# Reshaping a nanobody against a DsrE family protein

The surface this nanobody covers is a mostly helical patch, with an adjoining loop, on a DsrE family protein from Thermodesulfobium. Acidic side chains sit there among greasy and aromatic ones.

Target sequence: MAKKAFIALTSGPDNPEKVIGAFIMANAAFAMDYEVTMWLQSGGVFTAVKGMFERITYKDYDPLEIYVKNFIEQGGKFYLCVCASKARNITEKDLVSNAQIVGAGRAMLDISESDLVMFY

Starting nanobody: QVQLVESGGGLVQAGGSLRLSCTASGYTIRHFTLAWYRQAPGKERELVAAIDSDRSTNYADSVKGRFTISRDNTKNTVSLQMDSLKPEDTAVYYCNANYKFKYTDRTLNFWGQGTQVTVSS

Modelled complex:
């Protein structure tokens, strides 16, 4: 039976340390054999946008770019809040692979099926 | 899935030159330590040259002054220029890309399938 982790990320370029922190915990969840879904809201939607996530760095931390690529390689899924995406003129063509724009109903379904839930 | 594809191997006379190239797909290699290893029949795989993300280089003593490793992050490639080749350089040459995360217990380590280099006397 697959274990599921749900990580909500509401920070983006405004707080790069929180963004990278969320991916550090995603890697820890993968290491414990969890399937990981990351739900992106507010500025967090930029972490799955091509051309934007490459710019998010913080001091000597590993850059977000390699975290995003690694997340995809490990089969992680990005769900972007539809309202936050529309507010920022983000469409499906702008996104990395394994990413899609969804409504709150899908987020709540995934939370209800998850064994771990974290908010950043 | 990351794939590393080598090219440029072949047969060459001693004293000659070859240029190996390795192109990565699936990840950008700009953050990786890139390396060439080689393995001759009946021997263990050995490091030939490595180049870090800051372009610092490291060479095996047996190839210093003859081989030059370089990287092109925009083309997602690493290359090995091999000059003054000797029969002892005959081996299968493997491309390697390695990244160790600082704050999680994960290392990304990818290998190519190898390309044969044969140096005749």
């Amino acid at each position: 039976m697959a274990k599921k982790a749900f990580i909500a990320l509401t920070s983006g370029p405004d707080n790069p340390e929180k963004v990278i922190g969320a991916f550090i915990m995603a890697n820890a969840a993968f290491a414990m054999d969890y399937e990981v879904t990351m739900w992106l809201q507010s500025g967090g939607v930029f972490t799955a946008v091509k051309g934007m996530f490459e710019r998010i760095t913080y001091k000597d931390y590993d850059p977000l770019e390699i975290y995003v690529k690694n997340f995809i390689e490990q089969g992680g899924k990005f769900y972007l809040c539809v309202c936050a995406s529309k507010a920022r003129n983000i469409t499906e063509k702008d996104l990395v692979s394994n990413a899609q724009i969804v409504g709150a109903g899908r987020a709540m379904l995934d939370i209800s099926e998850s064994d771990l839930v974290m908010f950043y | 899935q990351v794939q590393l594809v080598e090219s440029g191997g072949g047969l060459v006379q001693a004293g000659g030159s070859l240029r190996l190239s390795c192109t990565a797909s699936g990840y950008t290699i700009r953050h990786f330590t890139l390396a060439w290893y080689r393995q001759a029949p009946g021997k263990e795989r050995e490091l030939v040259a490595a180049i870090d993300s800051d372009r610092s280089t490291n060479y095996a003593d047996s190839v210093k002054g003859r081989f030059t490793i370089s990287r092109d992050n925009t083309k997602n490639t690493v290359s090995l220029q091999m000059d003054s080749l000797k029969p002892e350089d005959t081996a299968v040459y493997y491309c390697n890309a390695n990244y160790k995360f600082k704050y999680t217990d994960r290392t990304l380590n990818f290998w190519g399938q190898g390309t044969q280099v044969t140096v005749s006397s």

Residues are numbered sequentially along each chain, without an antibody numbering scheme. All structures and outcomes here are computed, and none has been confirmed by experiment.

At the start, the binder's CDR1 loop lies along the target helix from E65 to E73, while CDR3 reaches both that helix and the target's D60–D62 loop. Each variant is built on the running best and compared with it.

## G26→F

Q: What happens when a CDR1 glycine becomes phenylalanine?

A: G26→F brings a predicted gain and becomes the running best. Glycine has no steady contact, whereas F26 rests against target K69 and I72 and hydrogen bonds to K69 through its backbone. Binder Y27 trades its bond to the K69 backbone for one to target E73. The ring probably helps by covering exposed hydrocarbon.

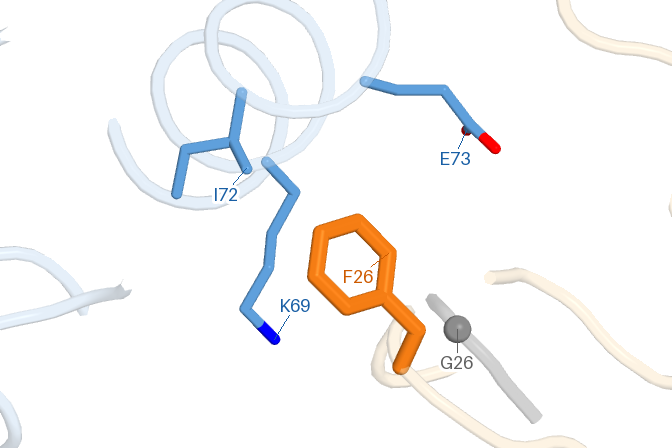
G26→F near target K69, I72 and E73, with the old side chain gray, the new one orange and target residues blue. Each close-up shows one of several predicted models, with close polar atoms joined by dashes; the description keeps to bonds found in a majority of the models.

## T28→N/H31→Y

Q: How do two further CDR1 swaps fare?

A: Predicted affinity increases with T28→N/H31→Y, and both are kept. Position 28 loses its hydrogen bond to target E65, and binder R30 loses its salt bridge there. Y31 keeps histidine's contact with target P63, leaves I66, and both touches and hydrogen bonds to E65. Tyrosine may suit this partly polar spot, but the swaps cannot be credited separately.

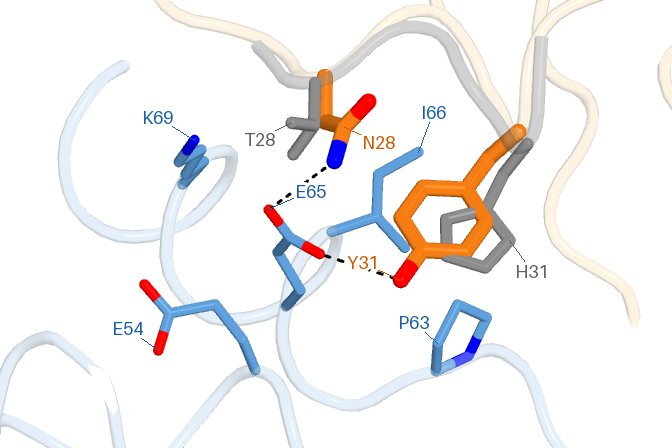
T28→N/H31→Y with target E54, P63, E65, I66 and K69.

## Y27→N/Y103→L

Q: What if each loop gives up a tyrosine?

A: Y27→N/Y103→L is a far poorer predicted binder and is dropped. Binder Y27 spans target I66, K69, N70 and E73, while asparagine only grazes E54 and E65. Binder F26 also loses its K69 bond and I72 contact. In CDR3, L103 still meets target I24 and Y61, so CDR1 is the likelier source of trouble.

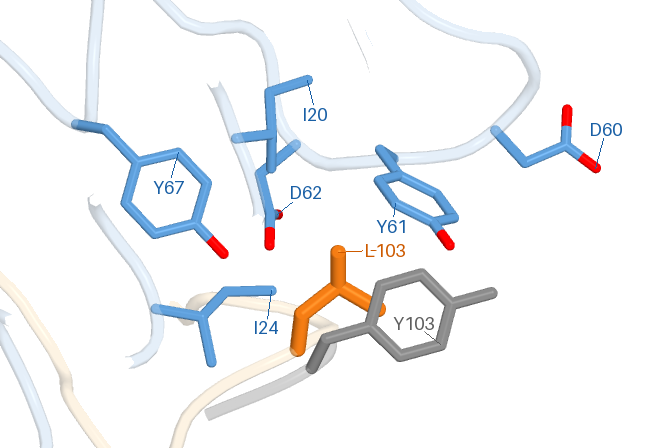
Y103→L with target I20, I24, D60, Y61, D62 and Y67.

## Y31→R/F101→M

Q: Can flexible side chains replace two rings?

A: Y31→R/F101→M gives a predicted loss and is set aside. R31 keeps target P63 but loses E65, despite their opposite charges. In CDR3, M101 retains target I66 and Y67 without phenylalanine's reach to D62 and N70. Binder Y27, F32 and L108 all leave I66, suggesting a looser fit overall.

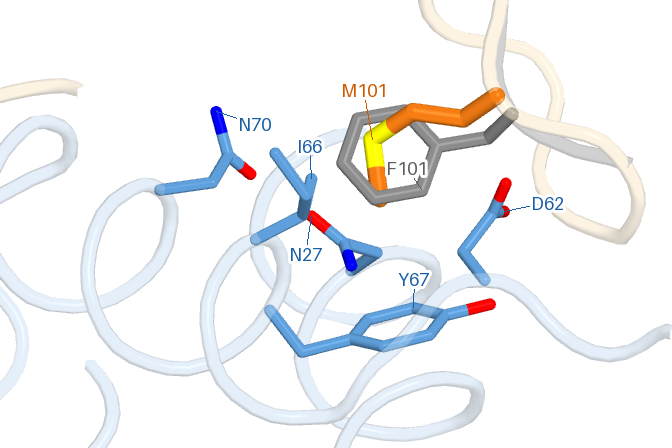
F101→M with target N27, D62, I66, Y67 and N70.

## Y27→Q

Q: What does glutamine do at binder position 27?

A: Predicted affinity decreases with Y27→Q, so tyrosine stays. Glutamine touches only target K69, giving up I66, N70 and the hydrogen bond to E73. An amide can form hydrogen bonds, but apparently cannot replace a broad ring lying along the helix.

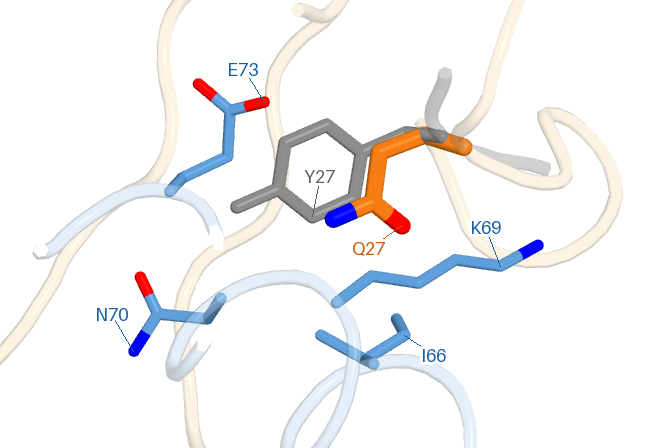
Y27→Q with target I66, K69, N70 and E73.

## Y99→V

Q: How does valine compare with tyrosine early in CDR3?

A: Y99→V is a poorer predicted binder and goes no further. Tyrosine hydrogen bonds to target D62 and leans against D62 and I66. Valine makes no lasting contact, probably because it is too short, and it has no hydroxyl to offer the aspartate.

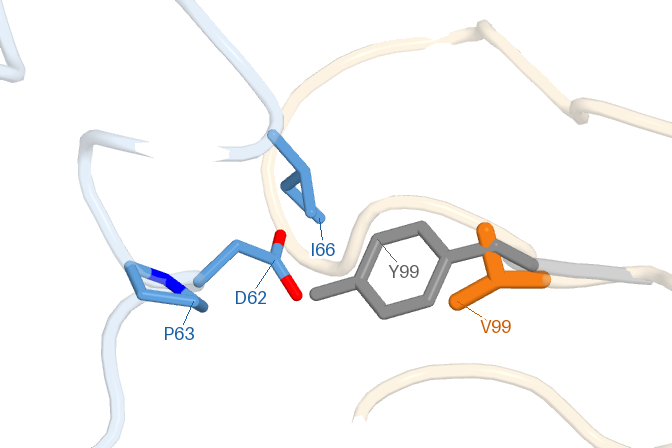
Y99→V with target D62, P63 and I66.

## T104→I/F110→L

Q: What comes of two aliphatic swaps in CDR3?

A: T104→I/F110→L yields a predicted gain and becomes the running best. Threonine touches only target N27, while isoleucine adds I24 and Y67. L110 gives up phenylalanine's contact with target E73, and binder Y103 gains contact with D60 and a backbone bond to D62. Extra hydrophobic contact at 104 is a plausible cause, though neither swap is tested alone.

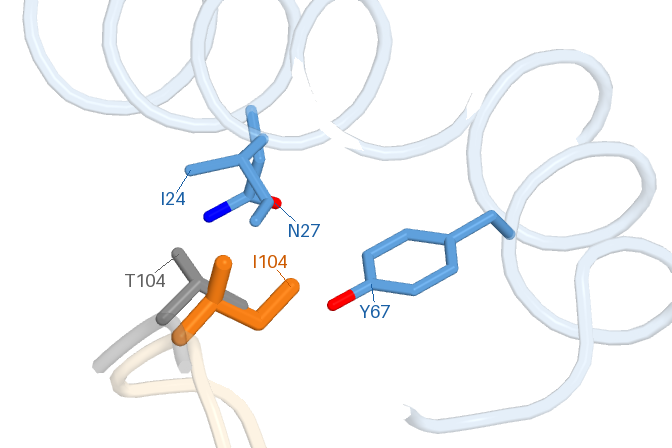
T104→I with target I24, N27 and Y67.

## Y103→H

Q: What does a smaller ring do at binder position 103?

A: Y103→H leaves predicted affinity about level, and the running best stands. Histidine loses tyrosine's hydrogen bond and contact with target D60, but keeps Y61 and the backbone bond to D62. The D60 interaction seems dispensable.

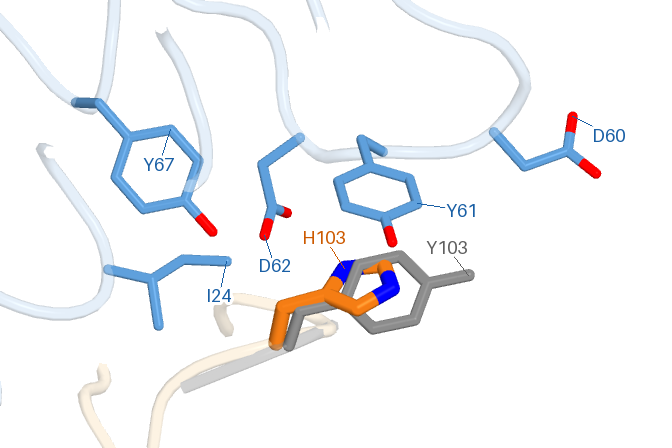
Y103→H with target I20's neighbor along the helix, I24, and with D60, Y61, D62 and Y67.

## F26→G

Q: What if binder position 26 returns to glycine?

A: The result of F26→G is a predicted loss, so phenylalanine remains. Glycine only brushes target K69, losing the backbone bond and the I72 contact, and binder Y27 lets go of E73. This mirrors the first variant and suggests that the ring also helps position its neighbor.

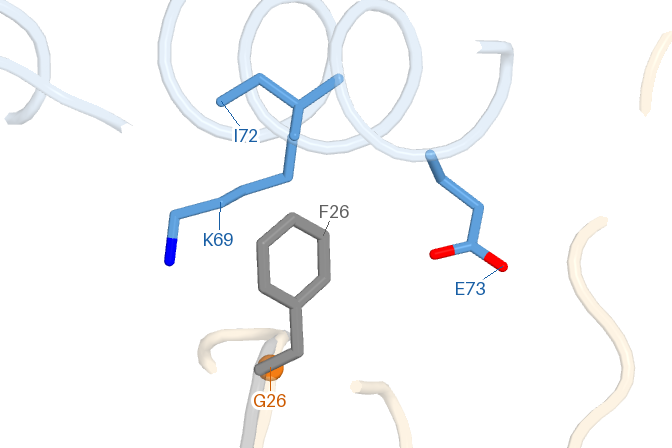
F26→G with target K69, I72 and E73.

## F101→Y

Q: What does adding a hydroxyl to binder F101 do?

A: F101→Y makes little predicted difference and is not adopted. The ring still covers target D62, I66 and Y67 but leaves N70, which gains a hydrogen bond from binder Y27. Binder K102 loses its bond to the target's D60 backbone. These shifts may roughly cancel.

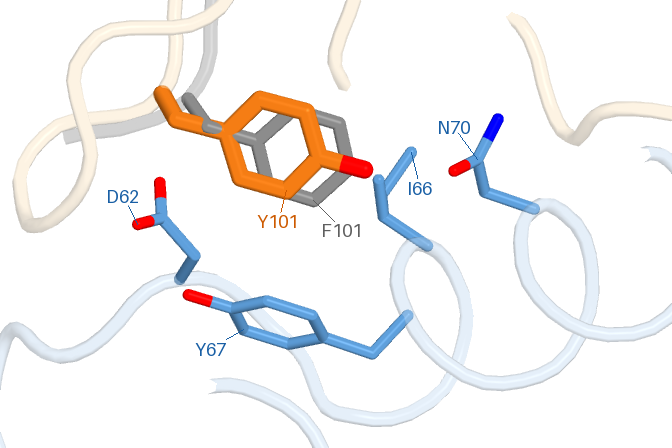
F101→Y with target D62, I66, Y67 and N70.

## F26→V/N28→E

Q: How does CDR1 respond to a valine and a glutamate?

A: F26→V/N28→E is a poorer predicted binder and is discarded. V26 touches target E73 instead of K69 and I72. N28, which hydrogen bonds to target E65 in the current model, gives way to a glutamate that pairs with K69 but sits near the like-charged E65. The missing ring, repulsion or both could be responsible.

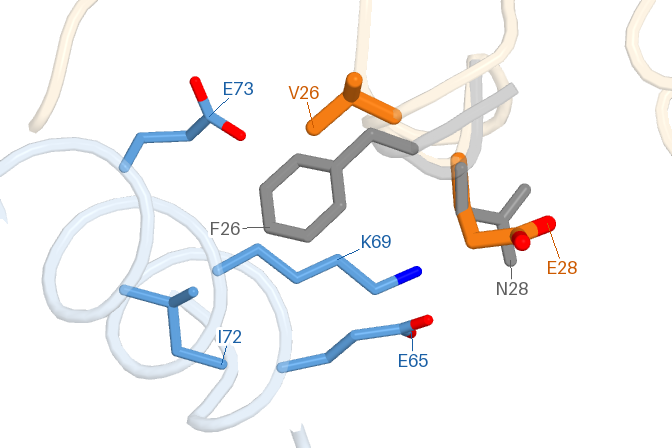
F26→V/N28→E with target E65, K69, I72 and E73.

## F32→Q

Q: What happens when CDR1's F32 turns polar?

A: Predicted affinity decreases with F32→Q, and the swap is dropped. Phenylalanine sits against target I66, whereas glutamine finds no stable partner. An amide is probably a poor cover for that greasy side chain.

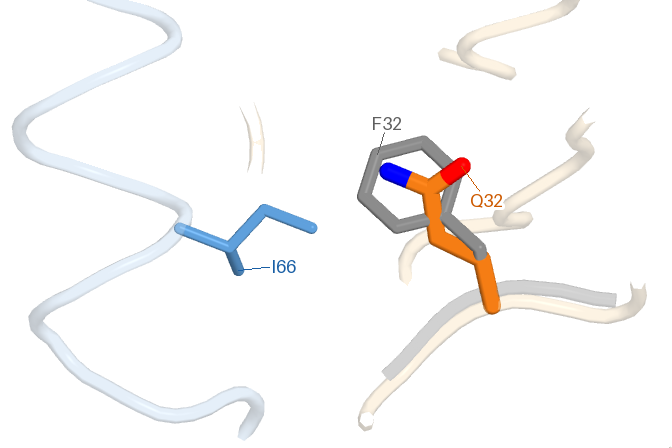
F32→Q with target I66.

## K100→R

Q: Does the choice of basic residue at binder position 100 matter?

A: With K100→R, predicted affinity is essentially unchanged, and lysine stays. Both side chains only skim target D62, so this CDR3 position appears peripheral.

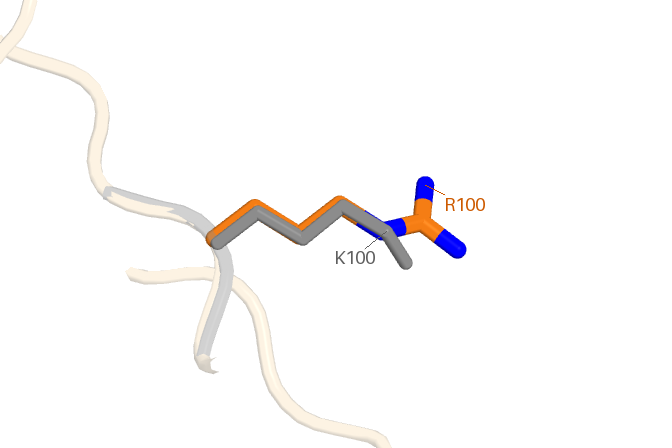
K100→R, with no target residue close enough to be drawn.

## Y27→H/K102→R

Q: How do histidine in CDR1 and arginine in CDR3 fare together?

A: Y27→H/K102→R produces a large predicted loss and is rejected. H27 abandons target I66, K69 and E73 to bond with E54, while binder F26 and Y31 lose their hydrogen bonds to K69 and E65. R102 preserves lysine's bonds to target D60 and D62, which points to a displaced CDR1 as the likelier cause.

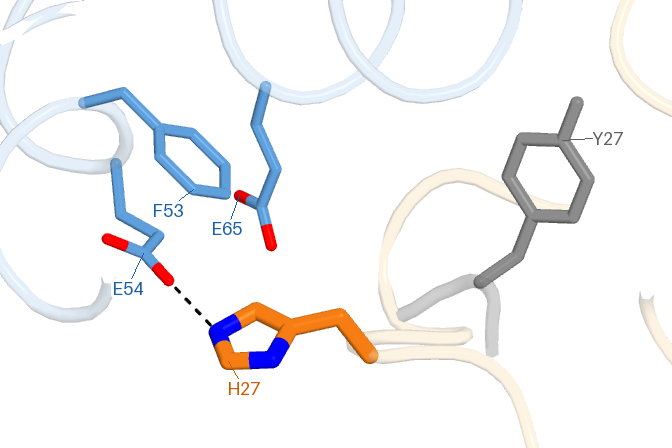
Y27→H with target F53, E54 and E65, the old binder laid onto the new pose.

## Y99→S/F101→V

Q: What if two CDR3 rings shrink at once?

A: Predicted affinity decreases sharply with Y99→S/F101→V, and neither is kept. Serine loses target D62 and hardly reaches I66. V101 retains D62, I66 and Y67 but loses N70, and binder K102 loses its D60 bond. The drop exceeds that of Y99→V, although serine and valine cannot be judged separately here.

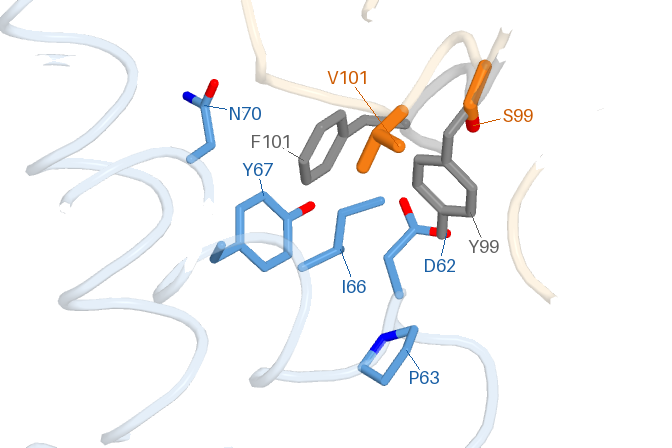
Y99→S/F101→V with target D62, P63, I66, Y67 and N70.

## Y27→N/F101→I

Q: What does asparagine at binder position 27 do alongside isoleucine at 101?

A: Y27→N/F101→I is a much poorer predicted binder, leaving the running best in place. Asparagine again leaves tyrosine's site, only grazing target E65, and binder F26 loses its K69 bond and I72 contact. I101 keeps target I66, Y67 and N70, losing D62. The recurring CDR1 disruption implicates position 27.

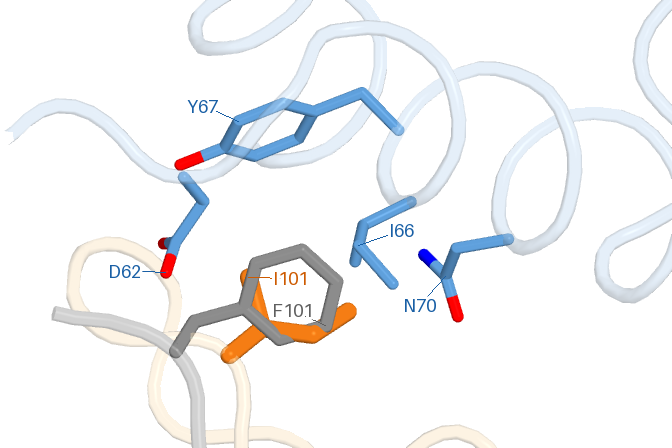
F101→I with target D62, I66, Y67 and N70.

## F26→G/Y31→H

Q: What if two CDR1 positions revert to their starting residues?

A: F26→G/Y31→H gives a predicted loss and is not carried forward. Glycine again gives up the bond to target K69 and the I72 contact. H31 still touches target P63 and hydrogen bonds to E65. Since F26→G alone is also a predicted loss, this says little about histidine versus tyrosine.

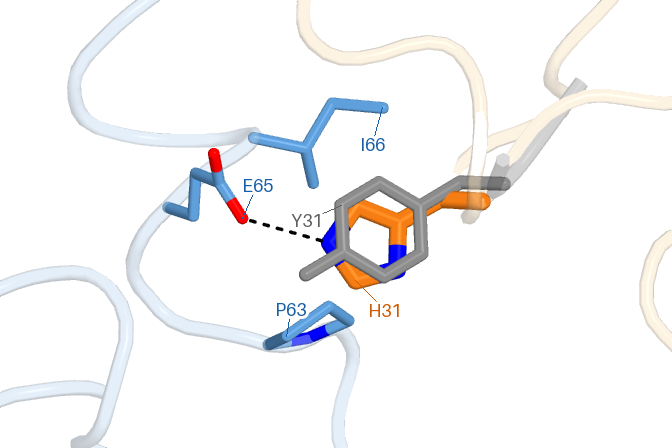
Y31→H with target P63, E65 and I66.

## F26→W/R106→Q

Q: What comes of a larger CDR1 ring and a neutral residue in CDR3?

A: F26→W/R106→Q is about even in predicted affinity, so the running best holds. Tryptophan keeps phenylalanine's contacts and adds target E73. Q106 preserves arginine's hydrogen bond to target N70 but no longer lies against N70 or Q74. Both may be tolerated, or their effects may offset.

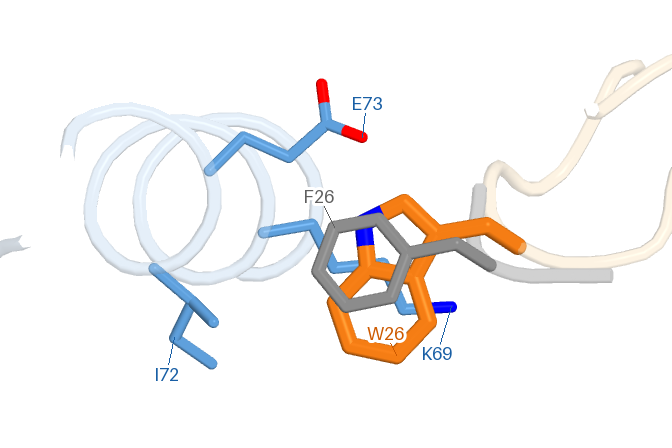
F26→W with target K69, I72 and E73.

## The final design

The overall best carries G26→F/T28→N/H31→Y/T104→I/F110→L. It is a far better predicted binder than the start, with a confidently modelled interface.

Final sequence: QVQLVESGGGLVQAGGSLRLSCTASFYNIRYFTLAWYRQAPGKERELVAAIDSDRSTNYADSVKGRFTISRDNTKNTVSLQMDSLKPEDTAVYYCNANYKFKYIDRTLNLWGQGTQVTVSS

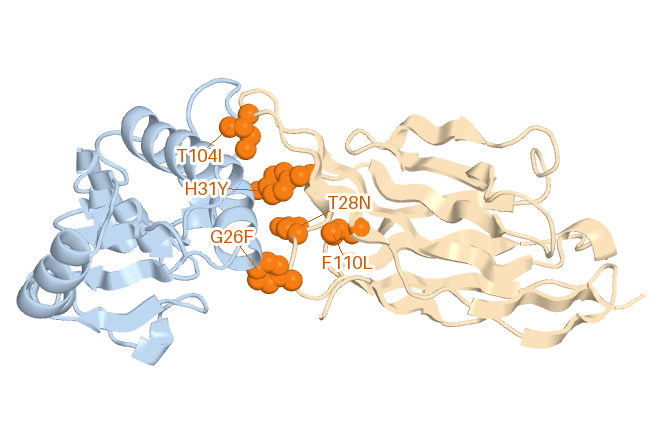
The whole final complex, with the target pale blue, the binder pale orange and side chains that differ from the start as orange spheres.

## What this target wants

The predictions favor aromatic cover along the target helix. In CDR1, that means a large ring at binder position 26 against target K69 and I72, tyrosine at 27 reaching E73, and phenylalanine at 32 on I66. In CDR3, they favor tyrosine at 99, bridging target D62 and I66, and phenylalanine or tyrosine at 101 over I66 and Y67.

With less certainty, since they arrive in paired swaps, the predictions favor binder N28 and Y31 beside target E65, and I104 against I24 and Y67. Binder positions 100 and 103 accept the similar side chains tried, and the backbone at 102 and 103 bonds to target D62.

The main thing to avoid is trading the rings at binder positions 26, 27, 32 and 99 for smaller or more polar side chains. Every variant that replaces Y27 is a predicted loss, usually a large one. An acid beside target E65 and non-aromatic residues at binder position 101 also look unpromising, though both appear only in pairs.